The target was large ribosomal subunit protein uL22.

Target sequence: MGKPAAERRLSENEAQAFARLIRSSPRKLNLVAQLIRGKAAGEALALLTFSKRRVAGEVKKVLQSAIANAENNHQLDVDRLYVSHATVGRALVMKRFHARARGRGARVEKWFSNLTVVVRERADEPVQEAAE

Starting nanobody, numbered sequentially along the chain: EVQLVESGGGVVQPGGSLRLSCAASGFTRIIYFQYWYRQAAGIERELIASIFGRSYKAYVKSVKGRFTISRDNSENTMYLQMNSLRAEDTGLYYCATVQVNGESFDTIEHWGQGTLVTVSS

A model of the two together, with the target as the first chain:
Amino acid sequence: MGKPAAERRLSENEAQAFARLIRSSPRKLNLVAQLIRGKAAGEALALLTFSKRRVAGEVKKVLQSAIANAENNHQLDVDRLYVSHATVGRALVMKRFHARARGRGARVEKWFSNLTVVVRERADEPVQEAAE
Amino acid sequence: EVQLVESGGGVVQPGGSLRLSCAASGFTRIIYFQYWYRQAAGIERELIASIFGRSYKAYVKSVKGRFTISRDNSENTMYLQMNSLRAEDTGLYYCATVQVNGESFDTIEHWGQGTLVTVSS
Repeated sequence: MGKPAAERRLSENEAQAFARLIRSSPRKLNLVAQLIRGKAAGEALALLTFSKRRVAGEVKKVLQSAIANAENNHQLDVDRLYVSHATVGRALVMKRFHARARGRGARVEKWFSNLTVVVRERADEPVQEAAE
Repeated sequence: EVQLVESGGGVVQPGGSLRLSCAASGFTRIIYFQYWYRQAAGIERELIASIFGRSYKAYVKSVKGRFTISRDNSENTMYLQMNSLRAEDTGLYYCATVQVNGESFDTIEHWGQGTLVTVSS
């Protein structure tokens, strides 16, 4: 699984960031990504910052990058941003021999995953396109 | 280059109050990822408060209701108002900010040198 699925089209009020080869299984990474889906950007950052899960720091970095992209390249209001997508994909599995494991099977698997985070500015207008 | 300078630490009795300041300079963008951390002797640095944008504030449970983070954008200064201080609040307090490189989207953390808070009777 070398590349993520075809990138969806972003609207003018969206910005994204992507990280490849995060050292975590897709399942473990997705548990953290689920916490932030649909949340306001500030709330998502707080959840990740106070999370005890190992991979939360990696997810936080990607979210911060998406927010910075939103502000720097799309001039979106960061106080109005929310996480519209947080998508995890399988990247790579490395099979390693665990040296010096006495009396036990020595094969271990190292999982790598990809993460895409999209943030979207809430519209002030009464009509917002919801289709994706 | 970015510089963060903490101030306002000192010695205070239990139940007392202190207000910490974090003056920031050298930023080319509006600062919107800012944090307070503390470190007691022999313990890993602990995040205690965060502020995002103009209004979103979050706290660890041990300080919620007692500490207030705020920011004065006209002076590029972040504050931590600490009330009802306890002996376990003793430690070195750091401010931190996160800046994202607009070209590479890599994150860069900036840290102050810390200001010491001692709560003792």

All structures and binding effects described here were predicted by computation, and none was measured in a laboratory.

The first candidate, F52W, was a poorer predicted binder than the starting design, which remained the reference. In CDR2, Phe52 nestled against a largely nonpolar patch formed by the target's Ala41, Gly42, Leu45, Ile67 and Val78. With tryptophan, the binder could not be placed reliably, so crowding by the larger ring was only a plausible explanation.

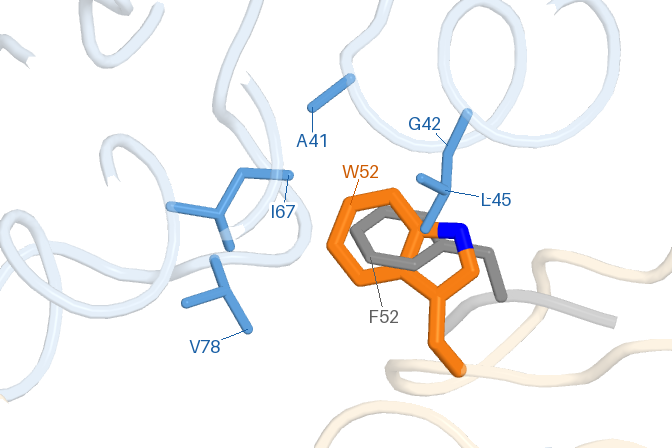
F52W beside target Ala41, Gly42, Leu45, Ile67 and Val78, with the old side chain gray, the new one orange and target residues blue. Throughout, dashed lines are the polar contacts of just the one model drawn; a bond that most other predictions lack is treated as absent in the text.

R29L + Y32F left predicted affinity about the same and was not kept. These CDR1 edits removed the hydrogen bonds from Arg29 to target Asn72 and from Tyr32 to target Glu71. Leu29 only grazed the surface, while Phe32 rested against target Glu71 and Val78. New contacts elsewhere, including a hydrogen bond from binder Tyr35 to target Lys60, may have offset the losses.

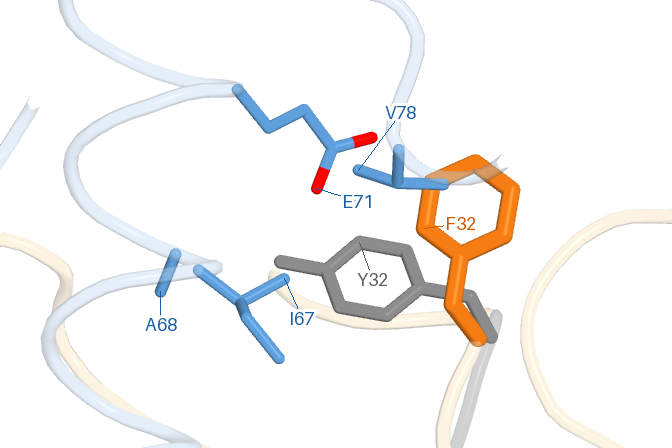
Y32F with target Ile67, Ala68, Glu71 and Val78.

With R29F, predicted affinity was essentially unchanged, and the reference stood. The hydrogen bond to target Asn72 disappeared, and the ring found no lasting partner. Binder Tyr32 let go of target Glu71, while its neighbour Ile31 settled against target Ala68, Glu71 and Val78. CDR1 seemed able to trade contacts at little cost.

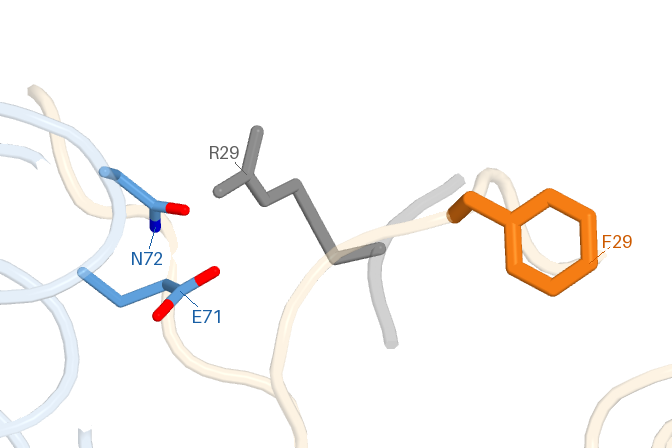
R29F with target Glu71 and Asn72.

T107Q increased predicted affinity and became the reference. In CDR3, threonine had simply leaned on Lys61 in a target helix. Glutamine kept that contact and added hydrogen bonds to the Lys61 backbone and to target Gln64. Its longer side chain probably brought an amide within reach of partners too distant for threonine.

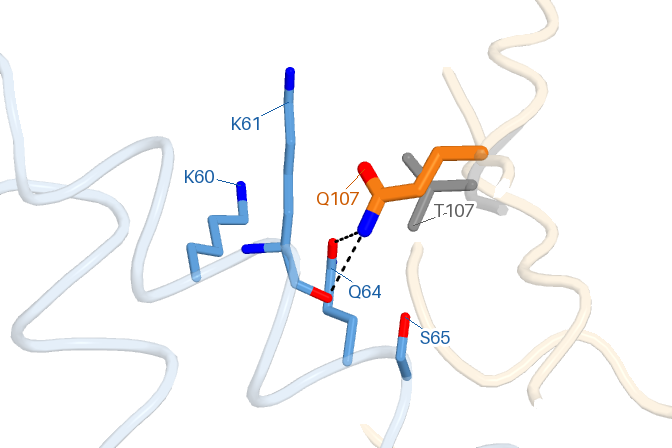
T107Q with target Lys60, Lys61, Gln64 and Ser65.

Y32L + Y56F gave a better predicted binder, and both edits joined T107Q in the reference. Leu32 retained the tyrosine's contacts with target Glu71 and Val78 and added Ala68. In CDR2, Phe56 stayed against target Gly42 and Glu43 and also reached Ala40 and Asp79. Broader packing by less polar side chains may have outweighed the loss of binder Arg54's salt bridge to target Asp79, though neither edit could be credited alone.

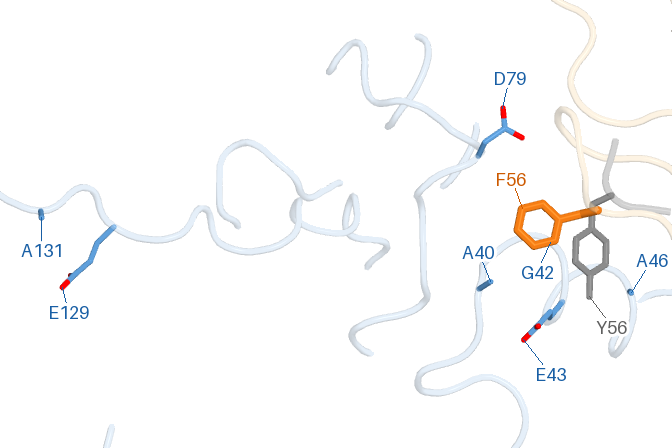
Y56F with nearby target residues, including Ala40, Gly42, Glu43 and Asp79.

Predicted affinity held about level with I30E + F52L, which was set aside. Ile30 in CDR1 had only brushed target Glu71, and glutamate put a like charge beside it. Leu52 preserved the phenylalanine's contacts except with target Gly42. The nonpolar patch apparently accepted a smaller hydrophobic residue, although the paired edit blurred that reading.

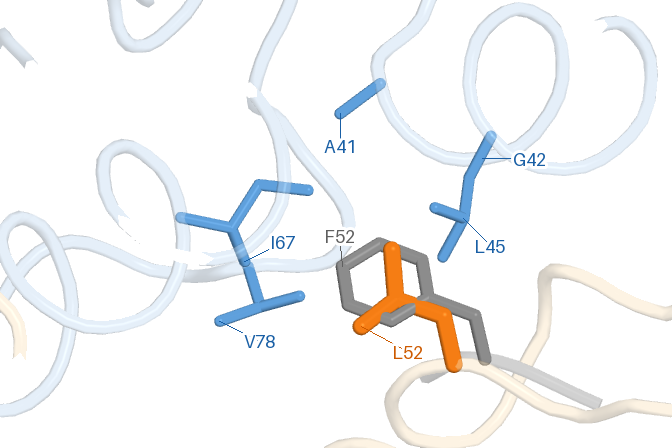
F52L with target Ala41, Gly42, Leu45, Ile67 and Val78.

R54N made no appreciable difference to predicted affinity and was not carried forward. Like arginine, asparagine lay against target Asp79 and hydrogen-bonded to it through the CDR2 backbone. It added a side-chain hydrogen bond too, but packing was lost elsewhere, including between binder Leu32 and target Ala68. The shared backbone bond may explain why the swap was tolerated.

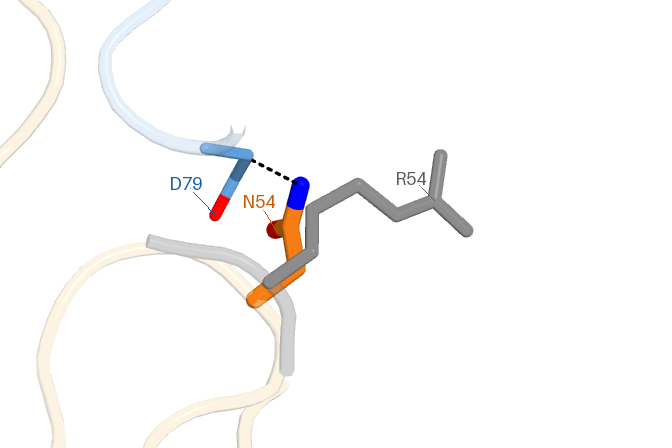
R54N with target Asp79.

Q107E decreased predicted affinity, so the reference kept its glutamine. Glutamate still touched target Lys61 but formed no salt bridge with it, and the hydrogen bond to target Gln64 was lost, along with some packing elsewhere. Glutamine's amide can donate hydrogen bonds, whereas the similarly sized carboxylate cannot. Together with the threonine result, this suggested that the position needed both reach and a donor.

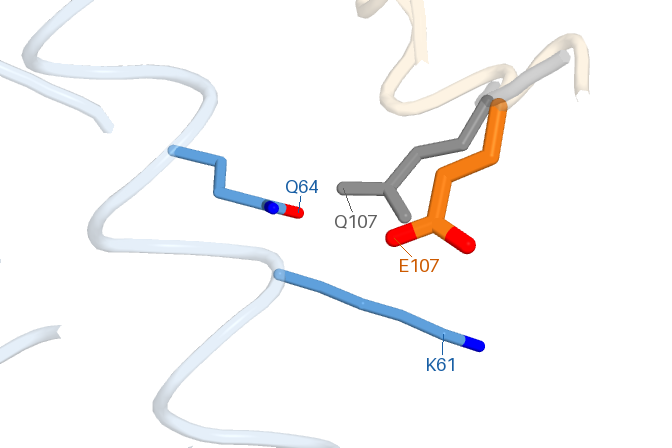
Q107E with target Lys61 and Gln64.

Y35L produced a far poorer predicted binder and was discarded. Tyr35, at the end of CDR1, had hydrogen-bonded to target Gln64, which leucine's shorter, nonpolar side chain could not do. That loss was a likely cause, but the candidate yielded no dependable binding geometry to inspect.

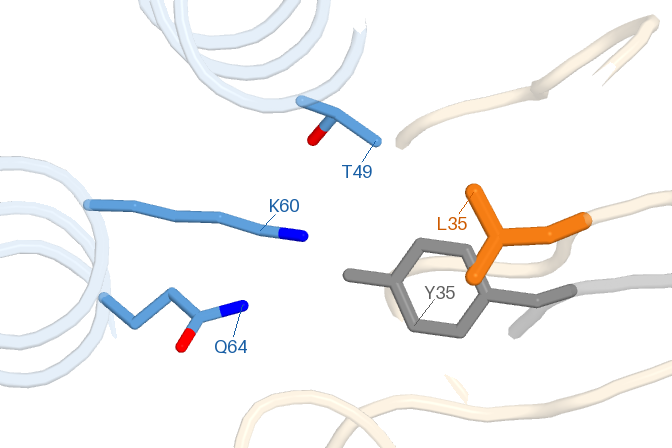
Y35L with target Thr49, Lys60 and Gln64.

G53N + Y59I, both in CDR2, was a comparable predicted binder and left the reference in place. Where glycine had scarcely met target Asp79, Asn53 hydrogen-bonded to it and lay against Val78. Binder position 59 stayed at the fringe of target Phe50. Meanwhile, binder Leu32 lost its contacts with target Ala68, Glu71 and Val78, perhaps cancelling the gains.

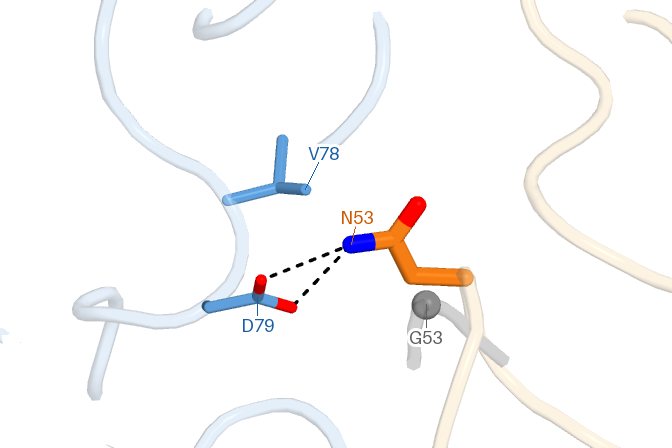
G53N with target Val78 and Asp79.

With I30R, predicted affinity was slightly higher, and this candidate became the reference. Arginine turned a marginal contact with target Glu71 into salt bridges with both Glu71 and Asp79. A positive charge suited that acidic pair, and the gain may have been small because surface salt bridges compete with water.

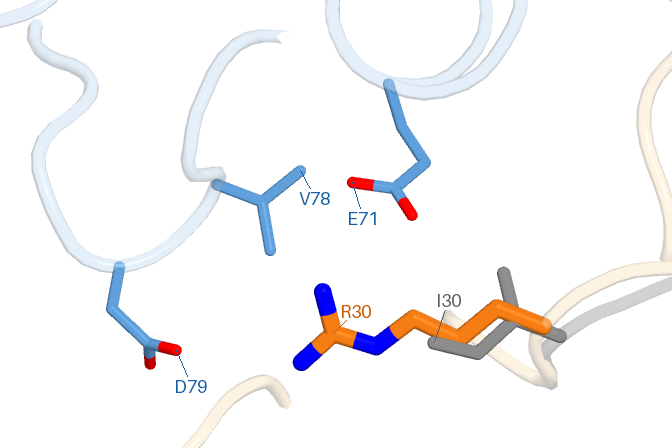
I30R with target Glu71, Val78 and Asp79.

E103R left predicted affinity much as it was and was not retained. In CDR3, glutamate had skimmed target Asn69 and Asn73, and arginine merely skimmed Ser65. Polar contacts appeared elsewhere, while binder Phe105 came away from target Phe18 and Ser65. Position 103 seemed too peripheral for a charge reversal to matter much.

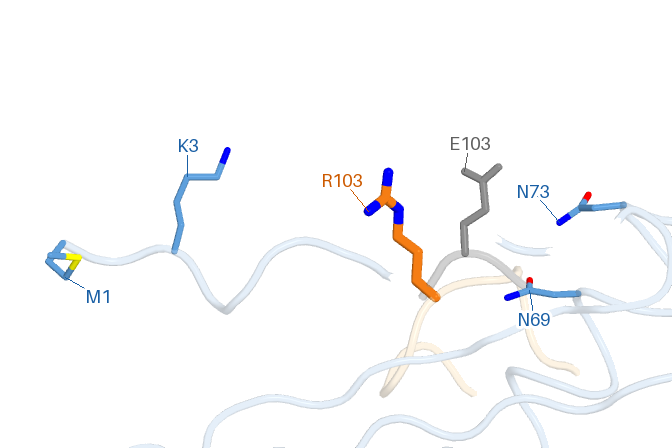
E103R with target Met1, Lys3, Asn69 and Asn73.

Y35L, now made in the reference carrying Arg30, sharply decreased predicted affinity and was dropped. Here Tyr35 had hydrogen-bonded to both Lys60 and Gln64 of the target, whereas leucine made only glancing contact with target Thr49. Binder Phe33 also lost its packing against target Gln64 and Ile67. The tyrosine probably both anchored the binder to this helix and helped seat the nearby ring.

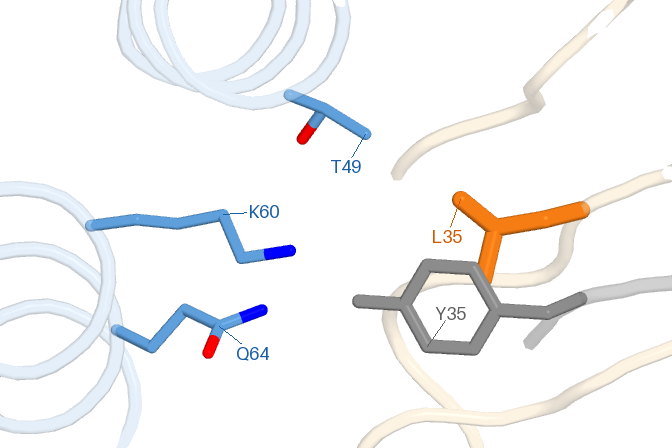
Y35L in the Arg30 background, with target Thr49, Lys60 and Gln64.

Predicted affinity was far lower with L32S + S50Y, so the reference was unchanged. Ser32 hydrogen-bonded to target Glu71 but gave up leucine's packing against Glu71 and Val78. In CDR2, Ser50 had hardly reached the target, while Tyr50 pressed against its Leu45, Ala46, Thr49 and Phe50 and hydrogen-bonded to the backbone of its Gly42 and Ala46. These added contacts did not explain the decline. Lost hydrophobic packing at position 32 or strain from the bulk at 50 could have contributed, but the edits were never separated.

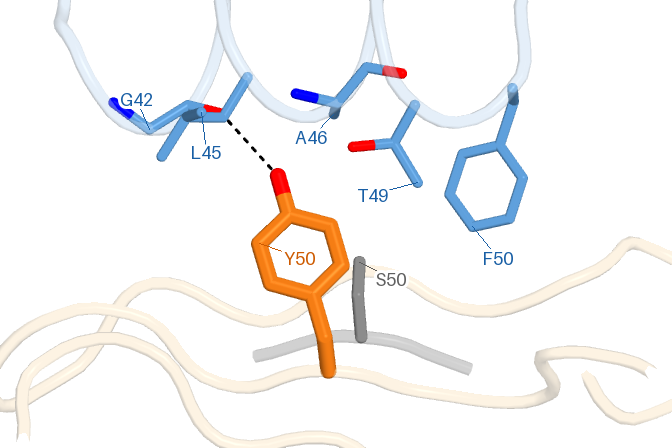
S50Y with target Gly42, Leu45, Ala46, Thr49 and Phe50.

The best design overall carried I30R + Y32L + Y56F + T107Q. It was a far better predicted binder than the starting nanobody, and its interface was modelled with moderate confidence.

Final sequence: EVQLVESGGGVVQPGGSLRLSCAASGFTRRILFQYWYRQAAGIERELIASIFGRSFKAYVKSVKGRFTISRDNSENTMYLQMNSLRAEDTGLYYCATVQVNGESFDQIEHWGQGTLVTVSS

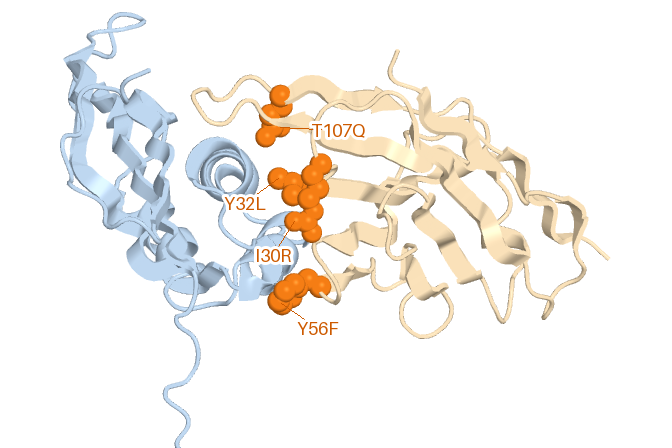
The final complex, with the target pale blue, the binder pale orange and side chains that differ from the start as orange spheres.

The predictions favored a hydrophobic centre, with binder Phe33 and Phe52 covering the target's surface around Leu45, Ile67 and Val78, flanked by Leu32 and Phe56, which helped as a pair. Binder Val100 and Phe105 packed around target Ser65, and framework Leu47 and Val60 met target Phe50, though none of these was edited. Near target Lys60 and Gln64, the preference was for long hydrogen-bond donors, namely tyrosine at binder position 35 and glutamine at 107. Arginine at 30, facing target Glu71 and Asp79, added a little, while binder positions 29, 54 and 103 tolerated the replacements tried. The predictions argued against leucine at 35, tryptophan at 52, glutamate at 107, and serine at 32 combined with tyrosine at 50.